Mutational analysis of a minibinder against archaeal ribosomal protein eL18

The starting design is a 64-residue minibinder that lays two helices against its target, the archaeal large ribosomal subunit protein eL18.

Target sequence: MVRTIRYENPARLDVIQQLKKASKEDSAIWERVAKELSRSRRQRREVNIHKINRFTQDGDIIVVPGKVLGDGDIDHSVIVAAFQFTEGAKIKIESAGGSHKSILDIAKENPSGTNIKIIC

Starting binder sequence: HSSGESILGMSLRLVEIFLEAVEAYIEEMEEDIENLEEDEREFLENYYKFRDELLEMREIHLNQ

Here is the predicted structure of the unmutated complex.
């Protein structure tokens, strides 16, 4: 068997790297979401609107593996999937041009989890 | 090619991963169900709903 150093086109190497990244993340996001949803009741995740505002940009899609609380303000459009929302959180998300969804709905639409952030 | 999985959105593997997590949470909460606070009961109700939806999706996969 002969091993040699091969010259690879930089654009081809970039595409291969992107495909490897996507493959490794295929179900990994949803496995992490499932793990978070299995946490004991005292360790459940709760996230306020101000944290969502701080860690997102306009047009982002995020998953909160728990409950979204209405404290704080949000000033841009975010698609927020969570297990539960307070009414205040729903109103603030929609008032900023975003939408609130269930985790199951997002998982059906994007089972690979591409371009989804987890905030907890 | 997995056209049945594309139509359903979630693979059987993913459905089962979520079911395992949801059932573990439900089992823990039900062990102490008489002592749950109202917020905890509401959260548990959402877990029941989630489980029911996952079971329906699993049934669809198994009948394919």

On binder helix 1, M10, L14, I17, F18 and A21 cover a surface built from target residues W30 to L37 and L104 to P111. Acidic binder residues flanking the connecting loop pair with target R41 and R44, while F43, N46, Y47 and F50 of helix 2 gather around target F83. All structures and outcomes here are computed, and none has been checked by experiment. Each trial mutates the best binder so far, called the reference.

In trial 1, predicted binding under E28→M/E40→L is preserved. M28 keeps its contact with target S40 and adds R41, whereas L40 trades a salt bridge with target R41 for packing against R44. Binder D32 also loses its bridge to that R41. New packing may offset the lost charge pairs, and the starting design remains the reference.

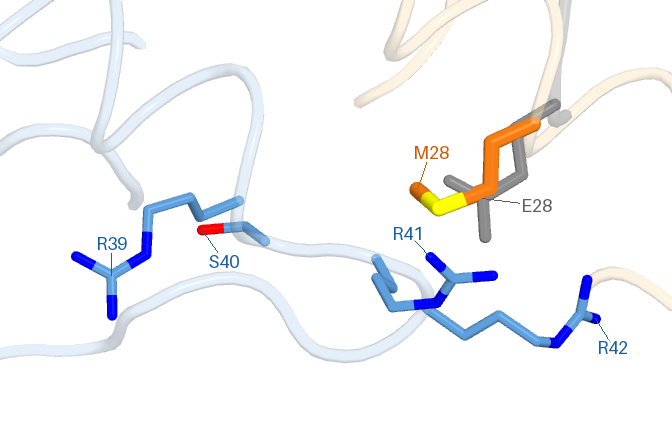
E28→M is shown with the old side chain in gray, the new one in orange, and target R39, S40, R41 and R42 in blue. Throughout, dashed lines are the polar contacts of just the one model drawn; some don't hold up in repeat predictions, and the text doesn't count them.

Should D39→P/L54→V be made, as in trial 2, recognition is expected to continue essentially unaltered. Proline gives up a salt bridge with target R44 but also removes a negative charge near target E46, effects that may cancel. V54 rests against target L104, which the leucine only grazed. Neither mutation is kept.

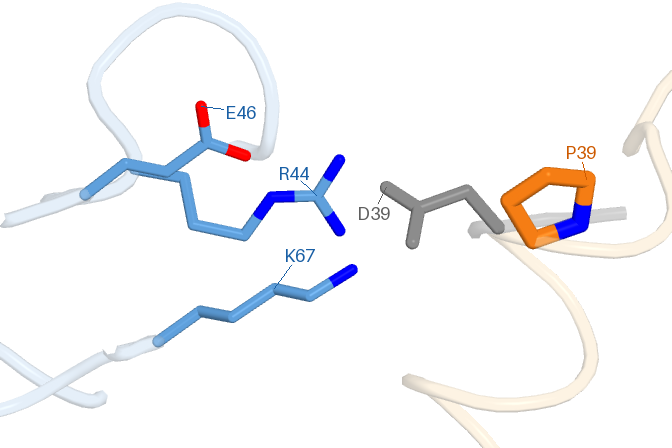
D39→P is shown with target R44, E46 and K67.

The G9→I/L36→V variant of trial 3 is predicted to engage the target about as strongly as the reference does. I9 finds no lasting partner, and the shorter V36 largely withdraws from target R41. Binder D39 again loses both its favorable and its unfavorable charged neighbor. The loop contact appears dispensable, and the reference stands.

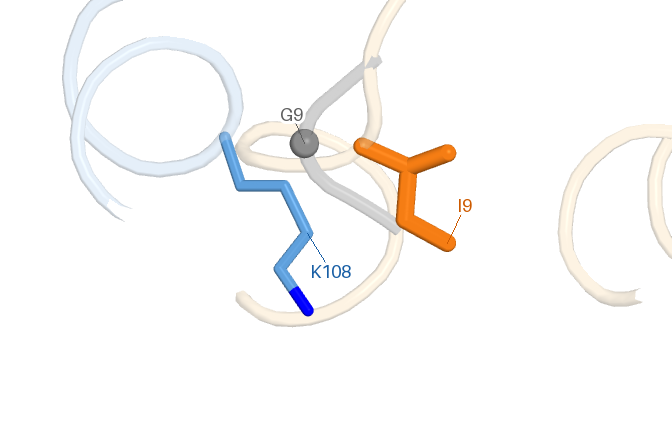
G9→I is shown beside target K108.

With N46→T/L54→I in trial 4, the modelled binder grips about as tightly as the reference. T46 stays on target F83 and hydrogen bonds to Q84, while binder E42 loses its own bond to that glutamine. I54 meets target L104, and binder F50 reaches target L37 and I103. The added packing brings no clear gain, and the pair is dropped.

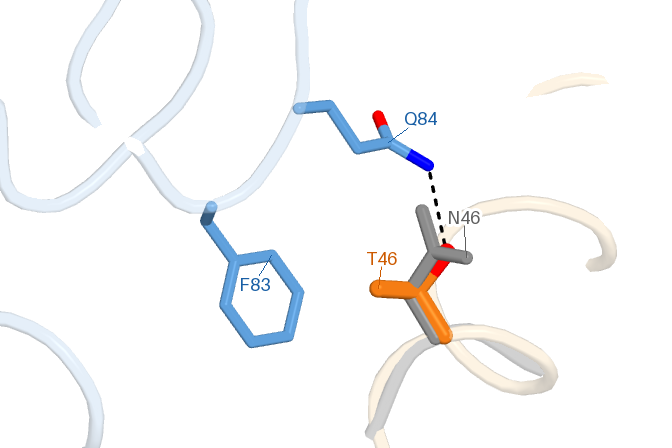
N46→T is shown with target F83 and Q84.

In trial 5, the predicted affinity conferred by R13→V/F18→H trails that of the reference. The variant cannot be placed reliably on the target. In the reference, R13 bonds to target S27 and E31, and F18 lies against target W30, V33, A34 and L37. Losing the salt bridge or putting a polar ring on that nonpolar patch could each be responsible.

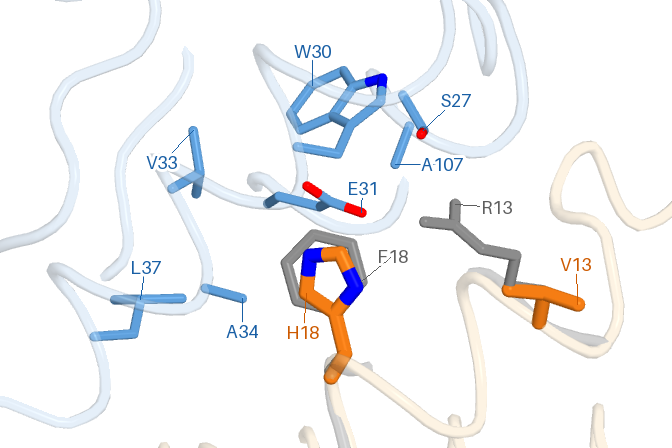
R13→V/F18→H is overlaid on the reference pose near target S27, W30, E31, A34 and L37.

In the E40→D/F43→W variant of trial 6, predicted recognition is far better. D40 forms salt bridges with both target R41 and R44, where glutamate reached only R41. W43 retains the phenylalanine's contacts with target R44, G66, F83 and Q84 and extends to E46 and K67. Binder Y25 also gains a hydrogen bond to target R44, and binder F18 reaches target I103. The broader ring and the shared carboxylate plausibly both help, although their effects are not separated. This variant becomes the reference.

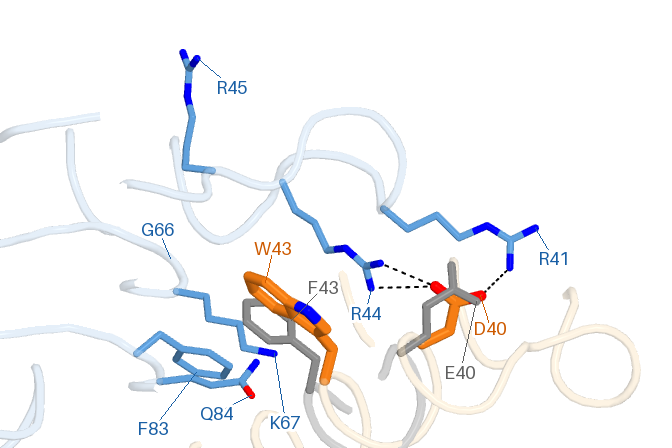
E40→D/F43→W is shown with target R41, R44, G66, K67, F83 and Q84.

Under F18→L/N46→G in trial 7, predicted binding is severely impaired. Of the hydrophobic patch that F18 covered, leucine retains only target A34. Glycine forfeits the asparagine's packing on target F83 and its hydrogen bond to Q84, and may also weaken the helix. Both binder helices lose contact, so either change could account for the decline.

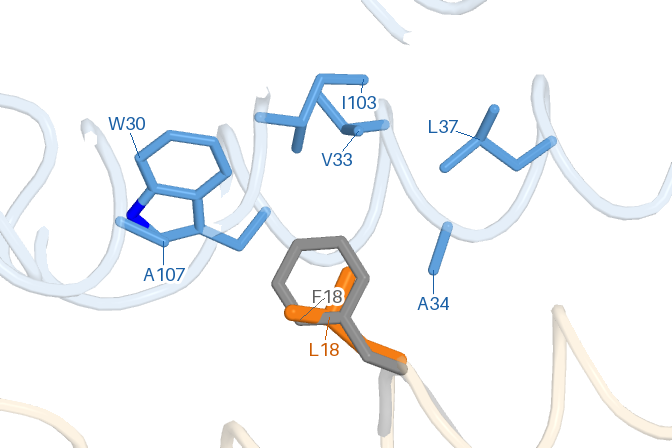
F18→L is shown with target W30, V33, A34, L37 and I103.

Should F18→S/E53→V be made, as in trial 8, recognition is expected to deteriorate sharply. No dependable bound arrangement emerges. Serine is probably too small and polar to stand in for the phenyl ring. Valine cannot form the salt bridge that E53 makes with target K108, although it also removes a like charge near target D105.

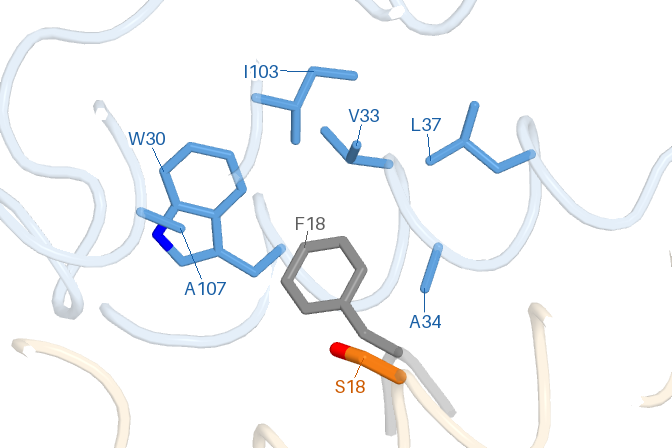
F18→S is overlaid on the reference pose near target W30, V33, A34, L37 and I103.

The R13→V/W43→E variant of trial 9 is predicted to engage the target less strongly than the reference does. E43 pairs with target R44 but gives up the indole's broad packing. V13 lacks the arginine's bonds to target S27 and E31 and lies instead against target L19 and E25. Neighboring binder residues also find new partners, suggesting that helix 1 is displaced.

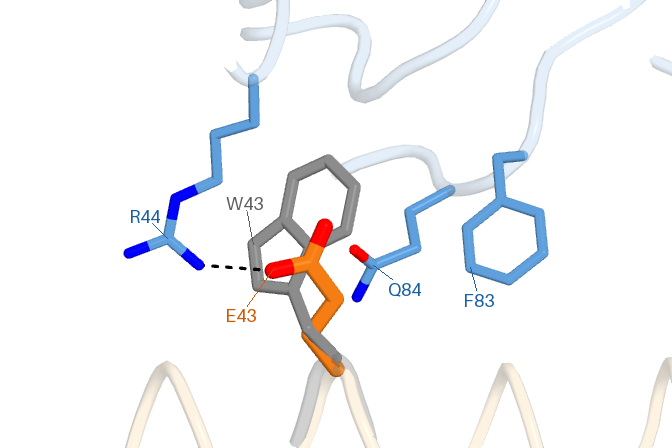
W43→E is shown with target R44, F83 and Q84.

Once Y47→R/M57→V is made in trial 10, the modelled binder grips far more loosely than the reference. R47 still touches target F83 but loses the tyrosine's packing on target L37 and its hydrogen bond to that residue's backbone. V57 scarcely reaches target K108 and leaves L104. Both original side chains seem suited to spanning these gaps, though their separate contributions are unknown.

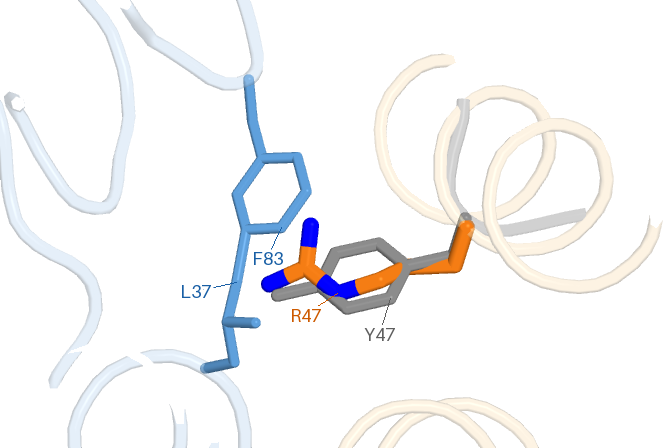
Y47→R is shown with target L37 and F83.

In trial 11, the computed affinity conferred by A21→G/W43→F falls far below that of the reference, and the variant's placement is uncertain. Glycine removes the methyl group that sits against target A34 and S38, and phenylalanine undoes the earlier ring enlargement. Because the starting design docks with F43, the glycine probably contributes, through lost packing or a more flexible helix.

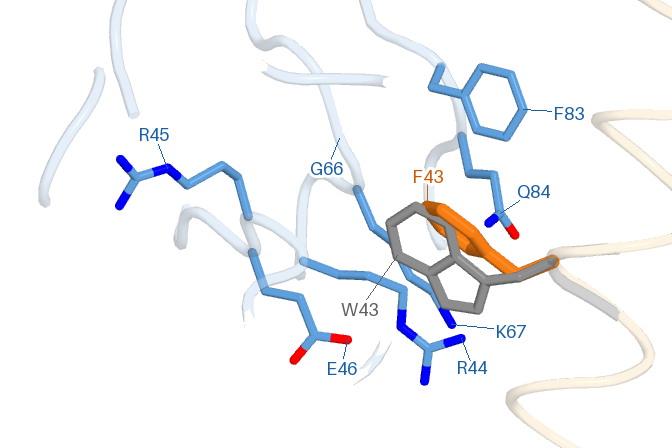
W43→F is overlaid on the reference pose near target R44, G66, K67, F83 and Q84.

In the L36→D/L54→A variant of trial 12, predicted recognition is poorer. L36 only brushes target R41, and aspartate forms no stable contact despite its complementary charge. Alanine largely loses the leucine's packing on target L104. Since valine and isoleucine made that contact and were tolerated earlier, position 54 may need more hydrophobic bulk than alanine offers.

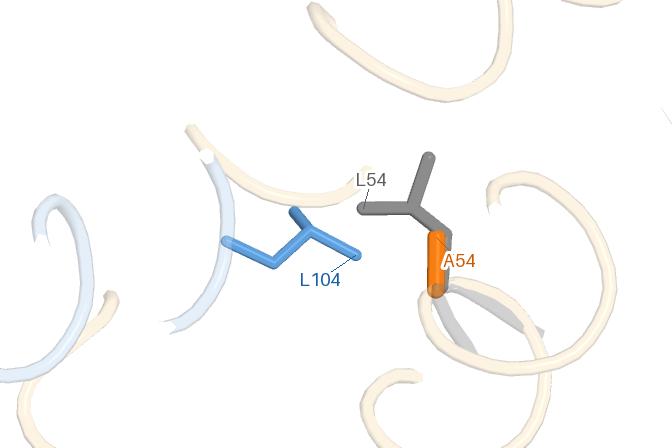
L54→A is shown beside target L104.

Predicted binding under F18→H/W43→Y, in trial 13, is greatly impaired. H18 hydrogen bonds to the backbone of target W30 and packs against W30 and A34, but no longer reaches V33, L37 or I103. Y43 holds target R44, F83 and Q84 while losing E46, G66 and K67. The new hydrogen bond apparently cannot make up for reduced coverage at both aromatic sites.

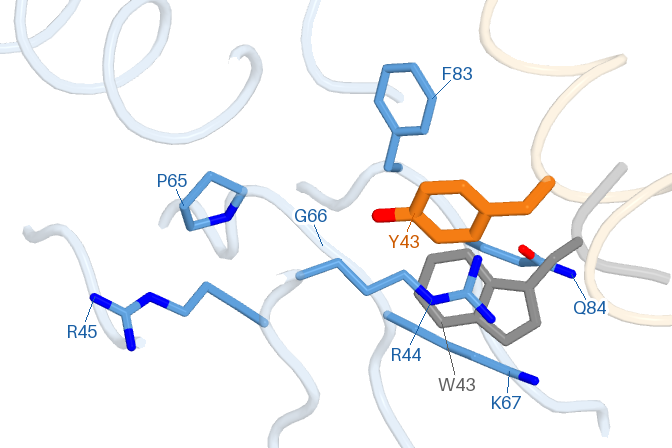
W43→Y is shown with target R44, G66, K67, F83 and Q84.

Should A21→T/N35→L be made, as in trial 14, recognition is expected to deteriorate steeply. The prediction yields no trustworthy complex. In the reference, N35 lies in the loop and hardly meets target R41, whereas A21 directly faces target A34 and S38. A branched threonine crowding this close approach of helices is the likelier cause, though it is not tested alone.

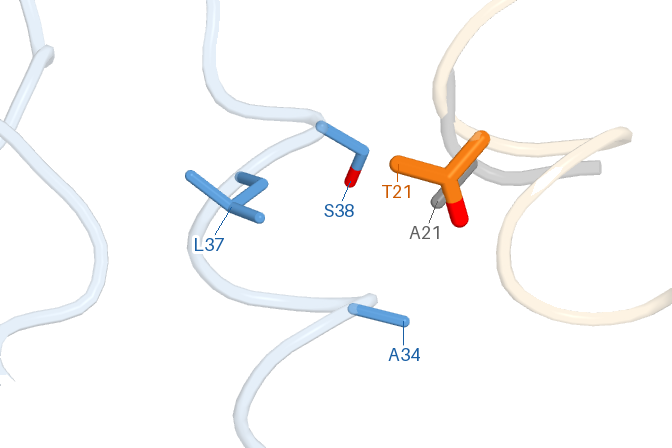
A21→T is shown with target A34, L37 and S38.

The A21→L/E28→R variant of trial 15 is predicted to engage the target much less strongly than the reference does. L21 still touches target A34 and S38, and R28 exchanges packing on target S40 for a hydrogen bond to the S38 backbone. However, binder F18, Y25 and W43 lose packing on target I103, R44 and K67, respectively. Leucine may wedge the partners apart, and arginine brings positive charge toward an already basic loop.

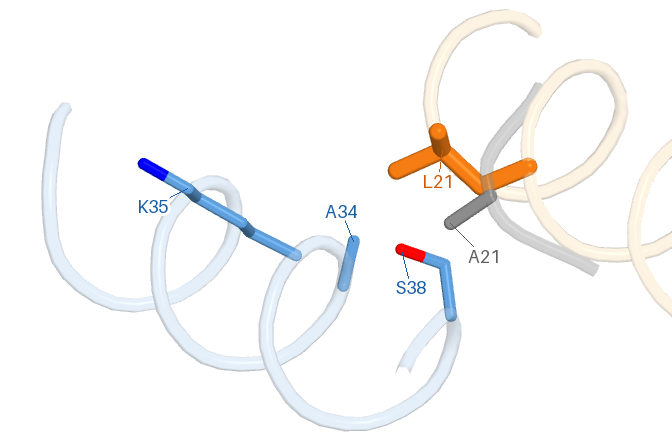
A21→L is shown with target A34, K35 and S38.

Once E28→G/L54→K is made in trial 16, the binder is expected to grip far more loosely than the reference. Its position on the target is unresolved, so any explanation rests on the old contacts. Glycine removes a side chain that lies against target S40 and may destabilize helix 1, while lysine puts a charge where leucine meets the nonpolar target L104.

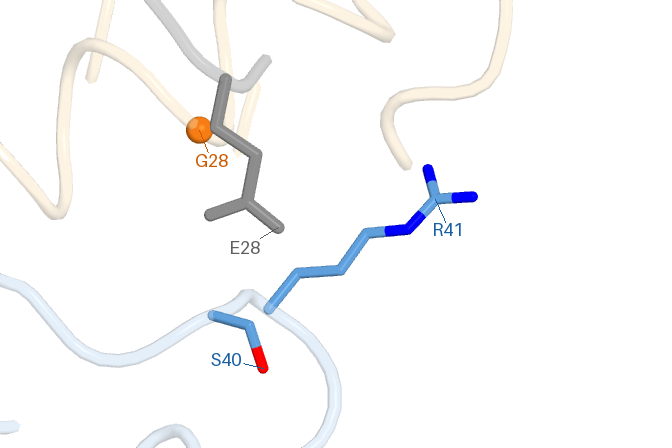
E28→G is overlaid on the reference pose near target S40 and R41.

In trial 17, the predicted affinity conferred by S11→M/M29→S exceeds that of the reference. S11 had no steady partner, but methionine reaches target K108 and P111. S29 mostly relinquishes the contact with target R41. The binder shifts, so that its M10 leaves target L104, A107 and K108 for P111, its L14 gains target A107, and its Y25 gains target S40. The added nonpolar contact may drive the improvement, although the smaller residue at 29 could also permit the shift. Both mutations enter the reference.

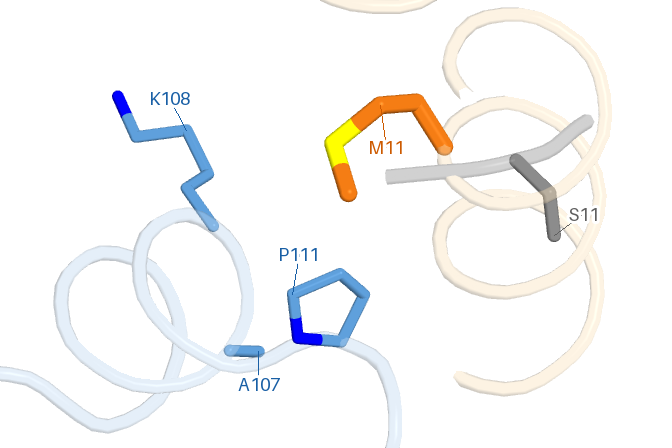
S11→M is shown with target A107, K108 and P111.

In the S29→D/E56→R variant of trial 18, predicted recognition is much poorer. D29 gains salt bridges with target R41 and R44 but also sits near the like-charged target E8. Binder E28 loses its bridge to target R41, and binder F18 loses target L37. Position 56 has no stable target contact before or after. Competition among acids for the same arginines is possible, but the contacts do not readily explain so large a loss.

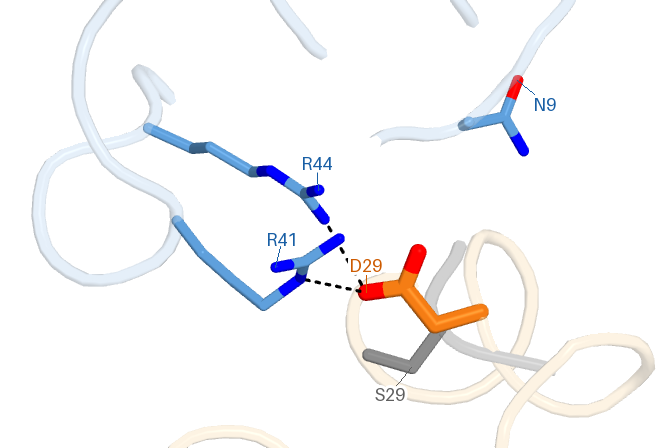
S29→D is shown with target N9, R41 and R44.

Under F18→R/E42→R in trial 19, predicted binding is heavily impaired, and no reliable docking is obtained. R18 would bring a charge into the hydrophobic patch around target W30 and L37. R42 would replace a salt bridge to target K67 with a pair of like charges. Either could plausibly disrupt the interface.

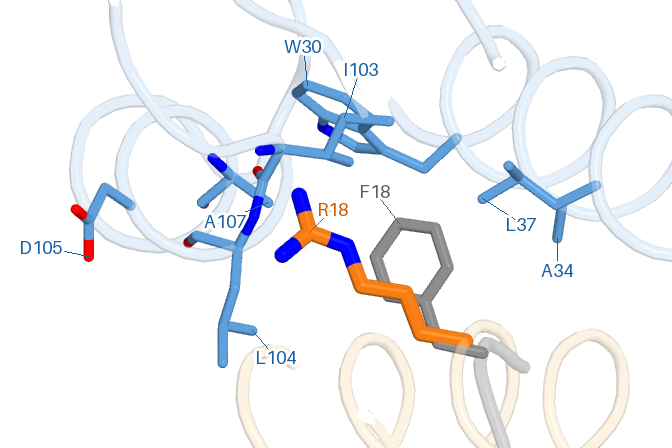
F18→R is overlaid on the reference pose near target W30, A34, L37 and I103.

The best design overall is the variant from trial 17, which carries S11→M/M29→S/E40→D/F43→W relative to the start. Its interface is modelled with confidence, and its predicted binding is far better than that of the starting design.

Final binder sequence: HSSGESILGMMLRLVEIFLEAVEAYIEESEEDIENLEEDDREWLENYYKFRDELLEMREIHLNQ

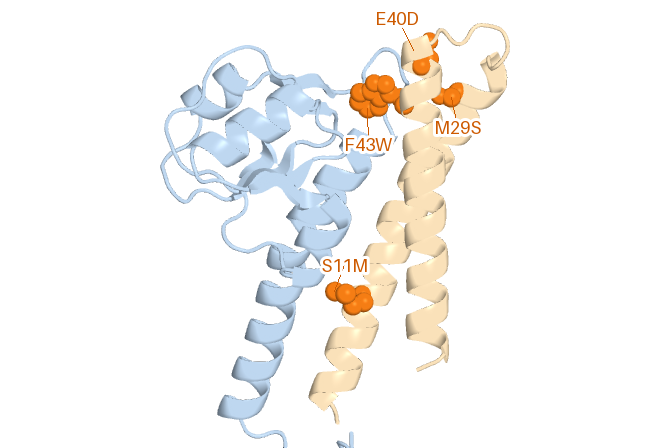
The final complex is shown with the target in pale blue, the binder in pale orange and the mutated side chains as orange spheres.

The predictions favor a binder with two aromatic anchors, although the mutations come in pairs and each positional preference is therefore an inference. Phenylalanine at 18 covers the nonpolar patch of target W30, V33, A34, L37 and I103, and tryptophan at 43 spans target R44, G66, K67, F83 and Q84. Every variant that replaces either fares worse. Between them, the models favor a small alanine at 21 and a tyrosine at 47 that bonds to the backbone of target L37. Sizable nonpolar side chains at binder positions 11, 14, 50, 54 and 57 suit the target surface from L104 to P111.

Around this core, the favored design pairs binder R13 with target E31, and binder acids at 28, 32, 39, 40 and 42 with target R41, R44 and K67. Some of these salt bridges appear expendable, and further acids at 29 or 36 accompany losses. The predictions disfavor smaller or charged residues at the anchors, either more or less bulk at 21, glycine at helical contact positions, and positive charge facing the target's basic residues.